# Side-chain changes in an antibody Fv modelled against a Rothia terrae protein

The starting design was an antibody Fv that sat across helices, strands and loops of the saccharopine dehydrogenase NADP-binding domain-containing protein from Rothia terrae. All structures were computed, and every effect on binding was inferred from an assessment of the modelled interface rather than measured.

Target sequence, possibly a single domain of the protein: MKNVSVLIGAGSIGEAIIRRITTGHTVIVADLNRDNAQRVVETLLNAGFDAQATTVDLAQRASIQELADLASSLGAVTNVI

Starting design: VH: QVQLQQSGSELVRPGASVKLSCKASGYTFTDHFMHWVKQRPGQGLEWIGTIIPDTDYAYYDEKFKNKATLTVDTSSSTAFMQLSSLTSEDSAVYFCTRLNTSVDPRYYGTYWGQGTLVTVSA VL: QAVVTQESALTTSPGETVTLTCRSSTGPVTILNAPNWVQEKPDHFFTGLIGDTKRRSPGVPARFSGSLIGHKAALTITGAQTEDESVYFCALRFQTLWVFGGGTKLTVL

Folding the sequences together gives this model.
């Protein structure tokens, strides 16, 4: 089963952590705005990571659950940043 | 109020090029991606590509990457699509659209232009 | 290349609940696909209804809702009205690419 890392927010600190600890992982980048997440994903894809962008609203429990369900469907969730 | 206002109908000859425009208003142009879509009668909708106004970078469906060129002018909040080497297969209505990919209430909404008819005739 | 499939036609009656679906050839539809639903009325008049799975565009009637059901995107019209007779397209995102479904013609009798 593939390891999954979830990066919440499109910040440069989170991206740096992901690059350091998740080689070989499937990376999910989640933000309120998918386009912001996609910008981080493009950087990760260019660096050879397997990454995809999605959305999350941390003020909404249902949105958090949808993200968790997605991540679990892709593999074993080992990091949430 | 968000509006996408497209340029008028085009009648062009095979082999020519045409440049279509889509003027956005009612929102910050650089905050959202702009998409272009083709509709031929009975053929449904085909996504052509997406332009990122902030960086002027574009993504294309493989079928259109040698047909369409997407650009923007951020000072006029206008997106453009140039279609080259026109054939009868390019006769269609073309739309610009802002598809919703955000859960942020400040950015909700999917909006479509009124369409531009392009007719390619010999 | 992903193929997005919708019912070609559905018939309902005023006041009934109807659900349109949107399936991906590459696997289950998830929030990664950012499902969008759009209504086409005569003369190429398109109105965006739902984006990012369930987010209703401003001004869209509350009878329209979006969801993920059984590995598909779904548009549900609760209490269909005669003016809802239209063609409905879904669009799914695959990384940076988008694919439209073939459209569902909804008849309200």

Binder residues carry the prefix H: (heavy chain) or L: (light chain), and target residues carry none. Numbering is sequential along each chain.

Target Arg34 lay between the binder's chains, forming a salt bridge with L:Asp52, hydrogen bonding to the backbones of H:Thr101 and L:Ile31, and resting against L:Ala34 and L:Arg93. In CDR-H3, H:Ser102 and H:Val103 hydrogen bonded to the backbone of Leu32. Along the helix bearing Arg34, H:Phe33 touched Asp35, H:Asp54 paired with Arg39, H:Tyr59 met Glu42, and CDR-L3 engaged Gln38. On another helix, CDR-L1 covered Leu70 and L:Lys54 paired with Glu66.

Each step modified the template, the best design up to that point, and was compared with it.

Step 1. H:Ile52Phe with L:Arg55His was predicted to leave the stability of the complex about the same. In CDR-H2, the isoleucine had only grazed Arg39, whereas the larger phenylalanine lay against it. Neither arginine nor histidine at the CDR-L2 position made steady contact with the target. The added packing brought no evident net benefit, and the template was kept.

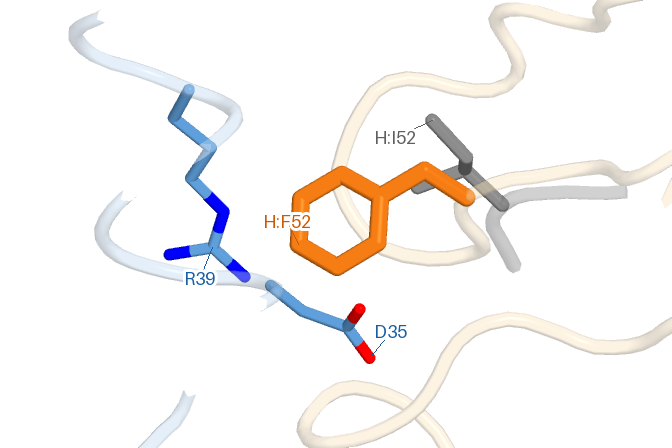
H:Ile52Phe beside Asp35 and Arg39, with the old side chain in gray, the new one in orange and target residues in blue. The close-ups each come from a single predicted structure, whose polar contacts are dashed; only those that persist from model to model count as bonds in the text.

Step 2. H:Phe33Tyr with L:Asp52Lys was predicted to destabilize the complex strongly. H:Phe33 in CDR-H1 had rested on Asp35, while L:Asp52 in CDR-L2 had paired with Arg34 and hydrogen bonded to Thr55. The variant could not be placed reliably on the target and was discarded. A lysine facing Arg34 would turn attraction into repulsion, a plausible cause, although the changes were not tested separately.

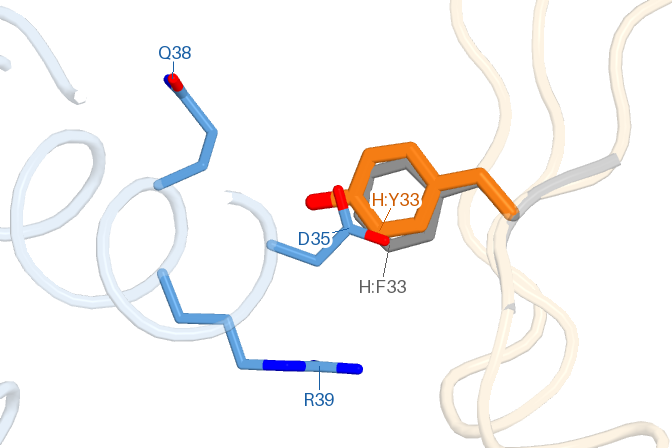
H:Phe33Tyr, laid onto the template's pose, with Asp35, Gln38 and Arg39.

Step 3. H:Ser102Tyr was predicted to destabilize the complex and was not retained. The small CDR-H3 serine had hydrogen bonded to the backbone of Leu32. A bulky ring may not fit so close to the target's main chain, but the variant's position was too uncertain to confirm this.

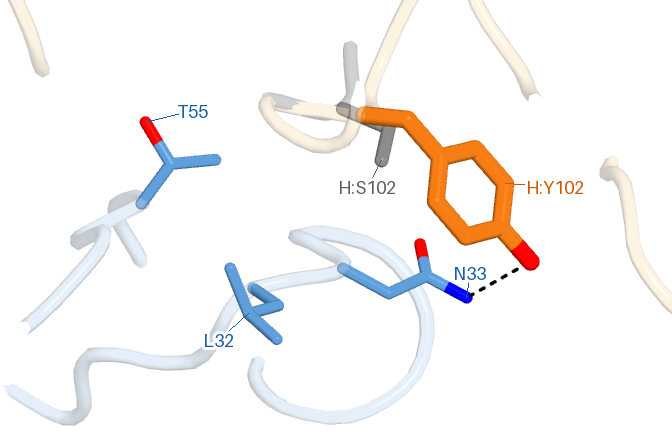
H:Ser102Tyr near Leu32, Asn33 and Thr55.

Step 4. H:Ser102Gly had little predicted effect on stability. Glycine gave up the hydrogen bond to Leu32 and only brushed Leu32, Asn33 and Thr55. Packing of H:Thr101 on Arg34 and of L:Thr30 on Leu70 also disappeared. New hydrogen bonds may have compensated, linking the H:Thr30 backbone to Arg39, and both H:Thr101 and the H:Asp31 backbone to Asn33. The template kept its serine.

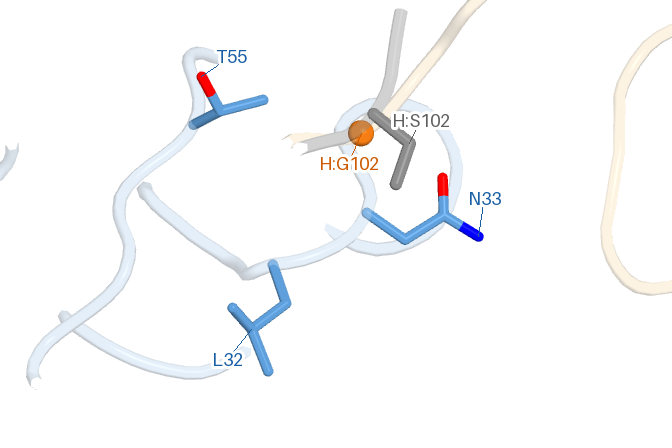
H:Ser102Gly near Leu32, Asn33 and Thr55.

Step 5. H:Thr55Val and H:Tyr59Phe, both in CDR-H2, were together predicted to destabilize the complex greatly. H:Thr55 had made no lasting target contact, whereas H:Tyr59 had lain against Glu42 and hydrogen bonded to it. Each change removed a hydroxyl, and no dependable binding mode emerged. Loss of the bond to Glu42 may have contributed, but an effect of valine on the loop could not be excluded. Both changes were dropped.

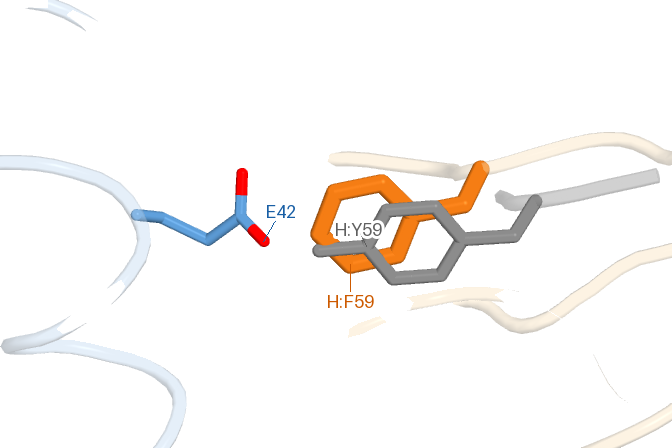
H:Tyr59Phe with Glu42.

Step 6. H:Phe33Leu with L:Arg55Tyr was predicted to stabilize the complex, and this variant became the template. Leucine touched Asp35 as phenylalanine had, and L:Tyr55, like the arginine before it, had no steady target partner. Elsewhere, H:Asp104 came to rest on Leu32. A smaller side chain may sit more comfortably beside Asp35, but the contacts did not reveal which change produced the gain.

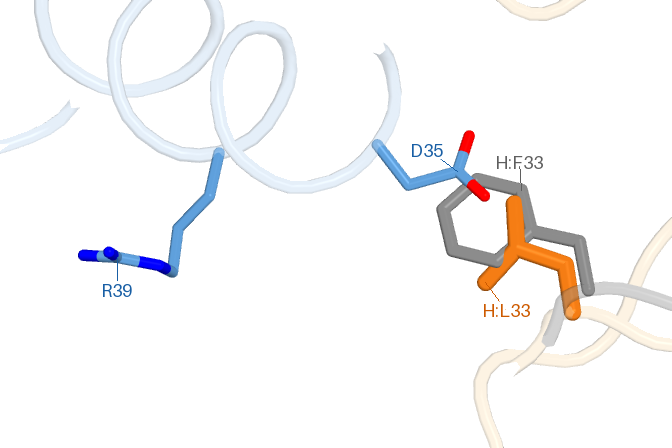
H:Phe33Leu beside Asp35 and Arg39.

Step 7. L:Leu32Phe was predicted to destabilize the complex severely and was rejected. This CDR-L1 leucine had nestled against Gln52 and Leu70 while its backbone hydrogen bonded to Arg34. With phenylalanine, the Fv had no reliable placement, suggesting that a rigid aromatic ring suited this space poorly despite being hydrophobic.

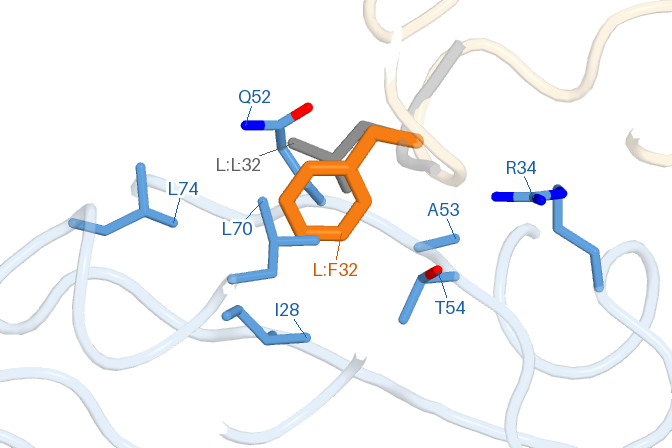
L:Leu32Phe among target residues including Arg34, Gln52, Thr54 and Leu70.

Step 8. For L:Asp52Tyr with L:Gln95His, the prediction was a large destabilization. The aspartate had engaged Arg34 and Thr55, and the CDR-L3 glutamine had hydrogen bonded to Gln38 and the backbone of Ala51. New contacts could not be assigned with confidence. As in step 2, Arg34 was deprived of its acidic partner, although the histidine may also have been costly. The template was unchanged.

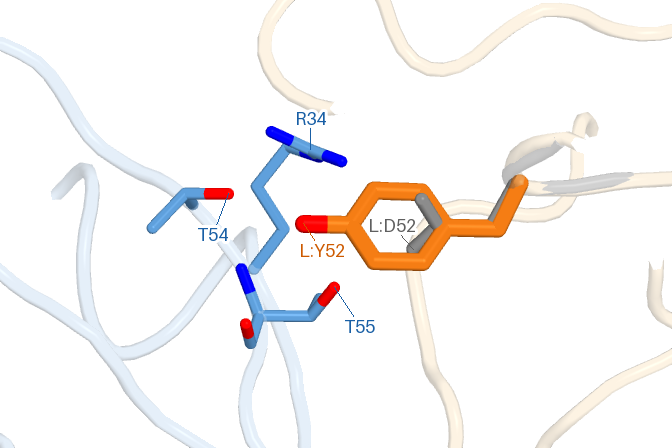
L:Asp52Tyr, laid onto the template's pose, with Arg34, Thr54 and Thr55.

Step 9. L:Gln95Tyr was predicted to destabilize the complex strongly. Tyrosine leaned on Gln52 but lacked the glutamine's hydrogen bonds to Gln38 and Ala51, and neighbouring L:Thr96 lost contact with Gln38. The backbones of H:Thr30 and H:Leu33 gained hydrogen bonds to Arg39 and Asp35, respectively. These apparently could not replace the polar contacts of CDR-L3, and glutamine was kept.

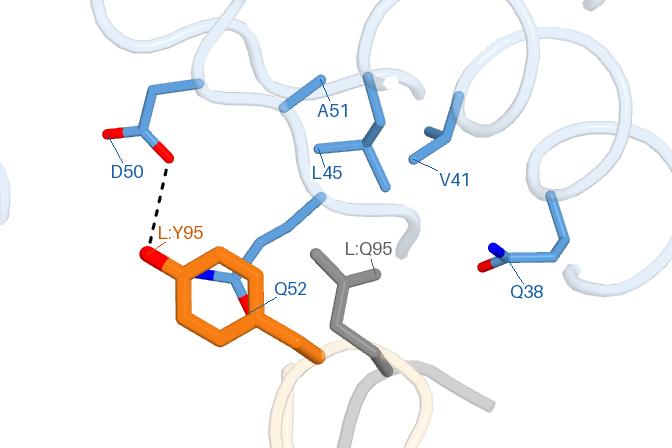
L:Gln95Tyr with target residues including Gln38, Ala51 and Gln52.

Step 10. H:Asp104Glu with L:Leu32Glu was predicted to destabilize the complex. H:Glu104 preserved the CDR-H3 contact with target Leu32. L:Glu32 still touched Leu70, but exchanged the leucine's other contacts for a salt bridge with Arg34 and a hydrogen bond to Thr54. Although the CDR-H1 backbone gained hydrogen bonds, L:Thr30 and L:Ile31 came away from Leu70, and L:Asp52 lost its bond to Thr55. Poorer coverage of hydrophobic Leu70 may have outweighed the new charge pair. Neither change was adopted.

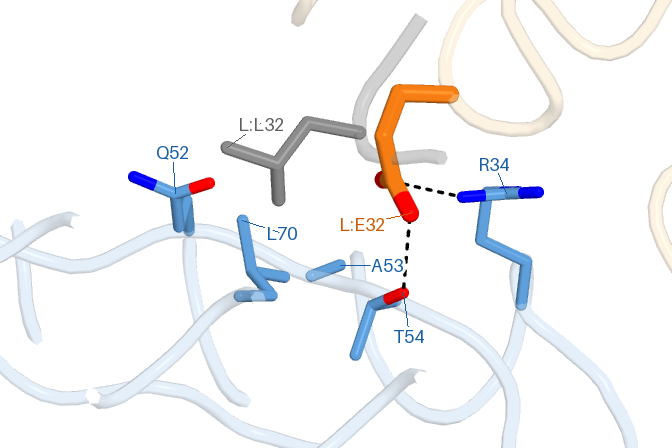
L:Leu32Glu with Arg34, Gln52, Ala53, Thr54 and Leu70.

Step 11. L:Ala34Leu greatly destabilized the predicted complex and was discarded. The CDR-L1 alanine had sat directly against Arg34. The variant gave no trustworthy arrangement, possibly because the larger leucine crowded an arginine that both binder chains held.

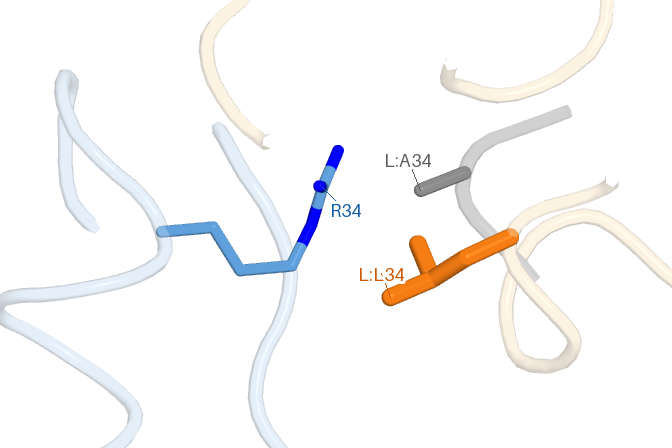
L:Ala34Leu beside Arg34.

Step 12. H:Asp31Leu with L:Leu32Tyr was predicted to destabilize the complex severely. H:Asp31 in CDR-H1 had made only glancing contact with Asn33, whereas L:Leu32 had engaged Arg34, Gln52 and Leu70. The variant's placement was unresolved, and the template stood. The resemblance to step 7 pointed toward the aromatic ring, without ruling out the heavy-chain change.

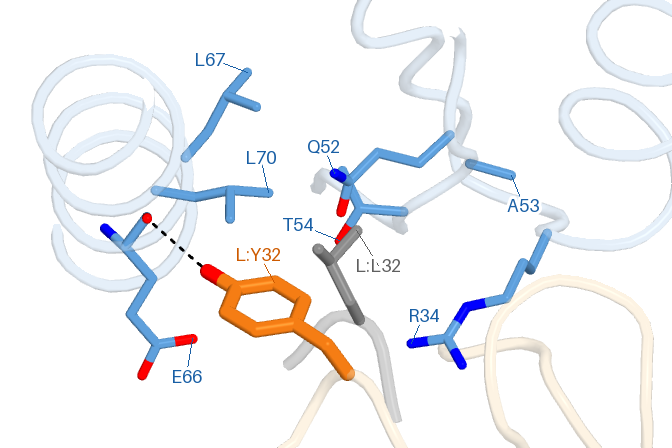
L:Leu32Tyr among target residues including Arg34, Gln52, Glu66 and Leu70.

Step 13. L:Lys54Val was predicted to destabilize the complex strongly and was not carried forward. The CDR-L2 lysine had formed a salt bridge with Glu66, for which valine has neither the charge nor the reach. No convincing binding mode remained, consistent with this pair helping to position the light chain.

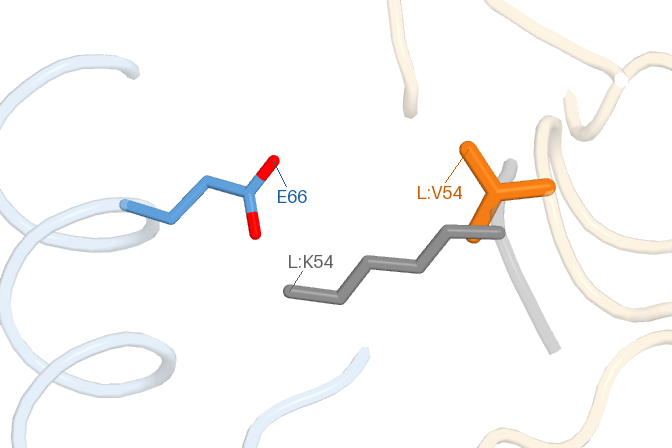
L:Lys54Val with Glu66.

Step 14. H:Leu33Phe with H:Val103Ile was predicted to destabilize the complex. The restored phenylalanine touched Asp35, as leucine had. In CDR-H3, isoleucine kept the valine's main-chain hydrogen bond with Leu32 and its packing against Leu32 and Thr55, and also reached Val56 and Asp57. The contacts therefore did not explain the loss, which could have come from either change. Both were dropped.

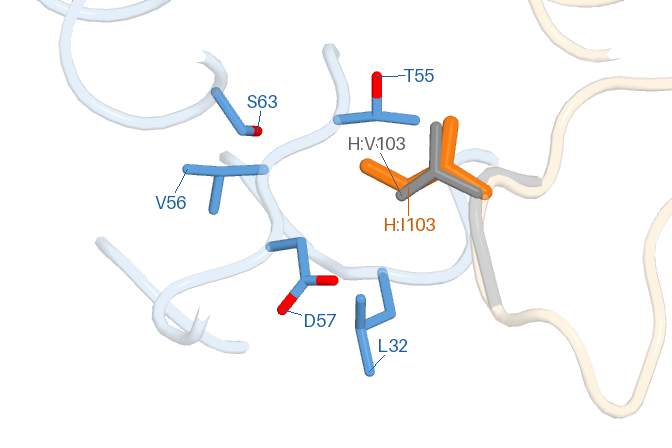
H:Val103Ile with Leu32, Thr55, Val56, Asp57 and Ser63.

Step 15. L:Gln95Lys was predicted to destabilize the complex, so the template was retained. Lysine formed a salt bridge with Asp50 and lay against Gln52, and the CDR-H1 backbone gained hydrogen bonds to Asn33 and Asp35. However, the glutamine's bonds to Gln38 and Ala51 were lost, as were the contacts of L:Thr96 with Gln38 and L:Thr30 with Leu70. Together with step 9, this suggested that an amide able to donate and accept hydrogen bonds suited the site.

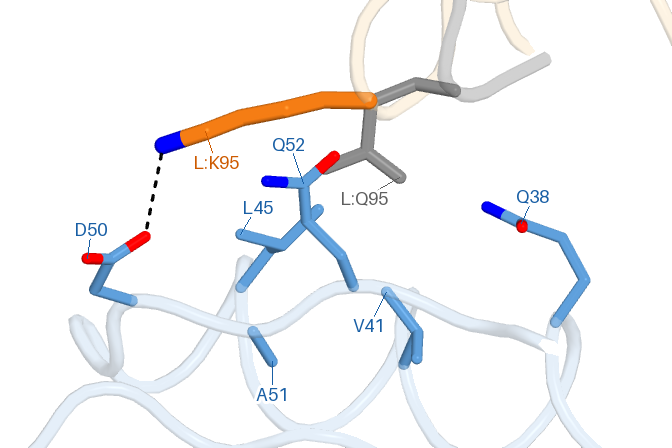
L:Gln95Lys with target residues including Gln38, Asp50, Ala51 and Gln52.

Step 16. H:Leu33Asn was predicted to stabilize the complex and entered the template. Leucine had merely rested against Asp35, whereas the similarly sized asparagine hydrogen bonded to it. H:Ser102 also gained a hydrogen bond to target Asn33. The improvement probably reflected giving the carboxylate a polar partner in place of a hydrocarbon.

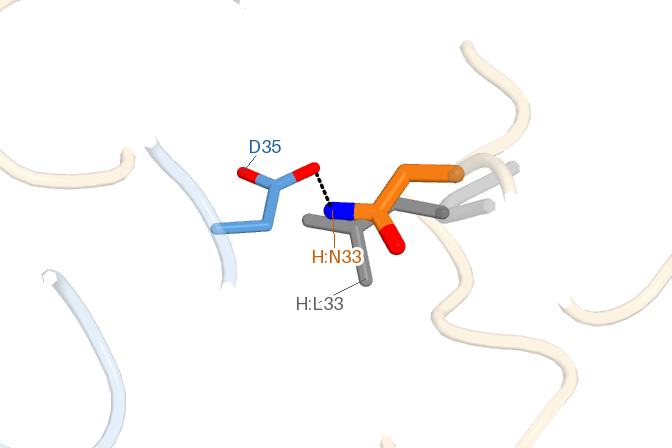
H:Leu33Asn beside Asp35.

The design from step 16 was the best overall and differed from the start by H:Phe33Asn and L:Arg55Tyr. It was predicted to form a much more stable complex than the starting design, although its interface was modelled with only moderate confidence.

Final design: VH: QVQLQQSGSELVRPGASVKLSCKASGYTFTDHNMHWVKQRPGQGLEWIGTIIPDTDYAYYDEKFKNKATLTVDTSSSTAFMQLSSLTSEDSAVYFCTRLNTSVDPRYYGTYWGQGTLVTVSA VL: QAVVTQESALTTSPGETVTLTCRSSTGPVTILNAPNWVQEKPDHFFTGLIGDTKYRSPGVPARFSGSLIGHKAALTITGAQTEDESVYFCALRFQTLWVFGGGTKLTVL

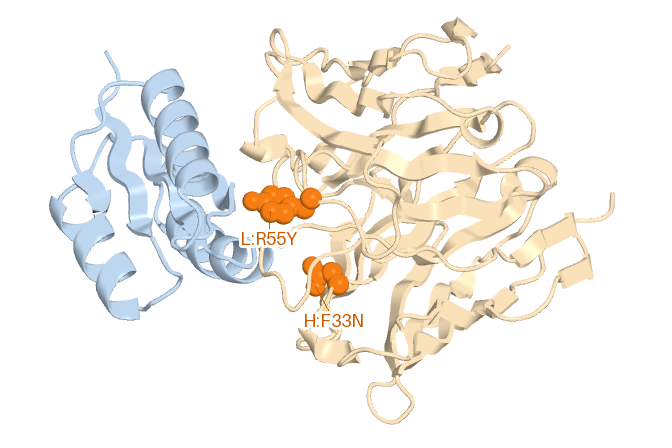
The whole final complex, with the target in pale blue, the binder in pale orange and the side chains that differ from the start as orange spheres.

Overall, the predictions favored a binder that surrounded Arg34 with an acid at L:Asp52, a small side chain at L:Ala34, and backbone hydrogen bonds from CDR-L1 and CDR-H3. Around this centre they favored amides, with H:Asn33 facing Asp35 and L:Gln95 bridging Gln38 and Ala51, and a positive charge at L:Lys54 opposite Glu66. The salt bridge from H:Asp54 to Arg39 was also present in the final model but was never tested. Aliphatic side chains supplied packing, L:Leu32 against Leu70 and H:Val103 against Leu32, while H:Ser102 could be exchanged for glycine at little predicted cost.

The predictions disfavored added bulk at L:Ala34 or H:Ser102, aromatic rings in place of L:Leu32, and variants lacking L:Asp52, L:Lys54 or L:Gln95. Removing the hydroxyls of H:Thr55 and H:Tyr59 together was also disfavored, although neither residue was among the final contacts. Variants that gained a salt bridge while giving up established hydrogen bonds and coverage of Leu70 were predicted to bind less well.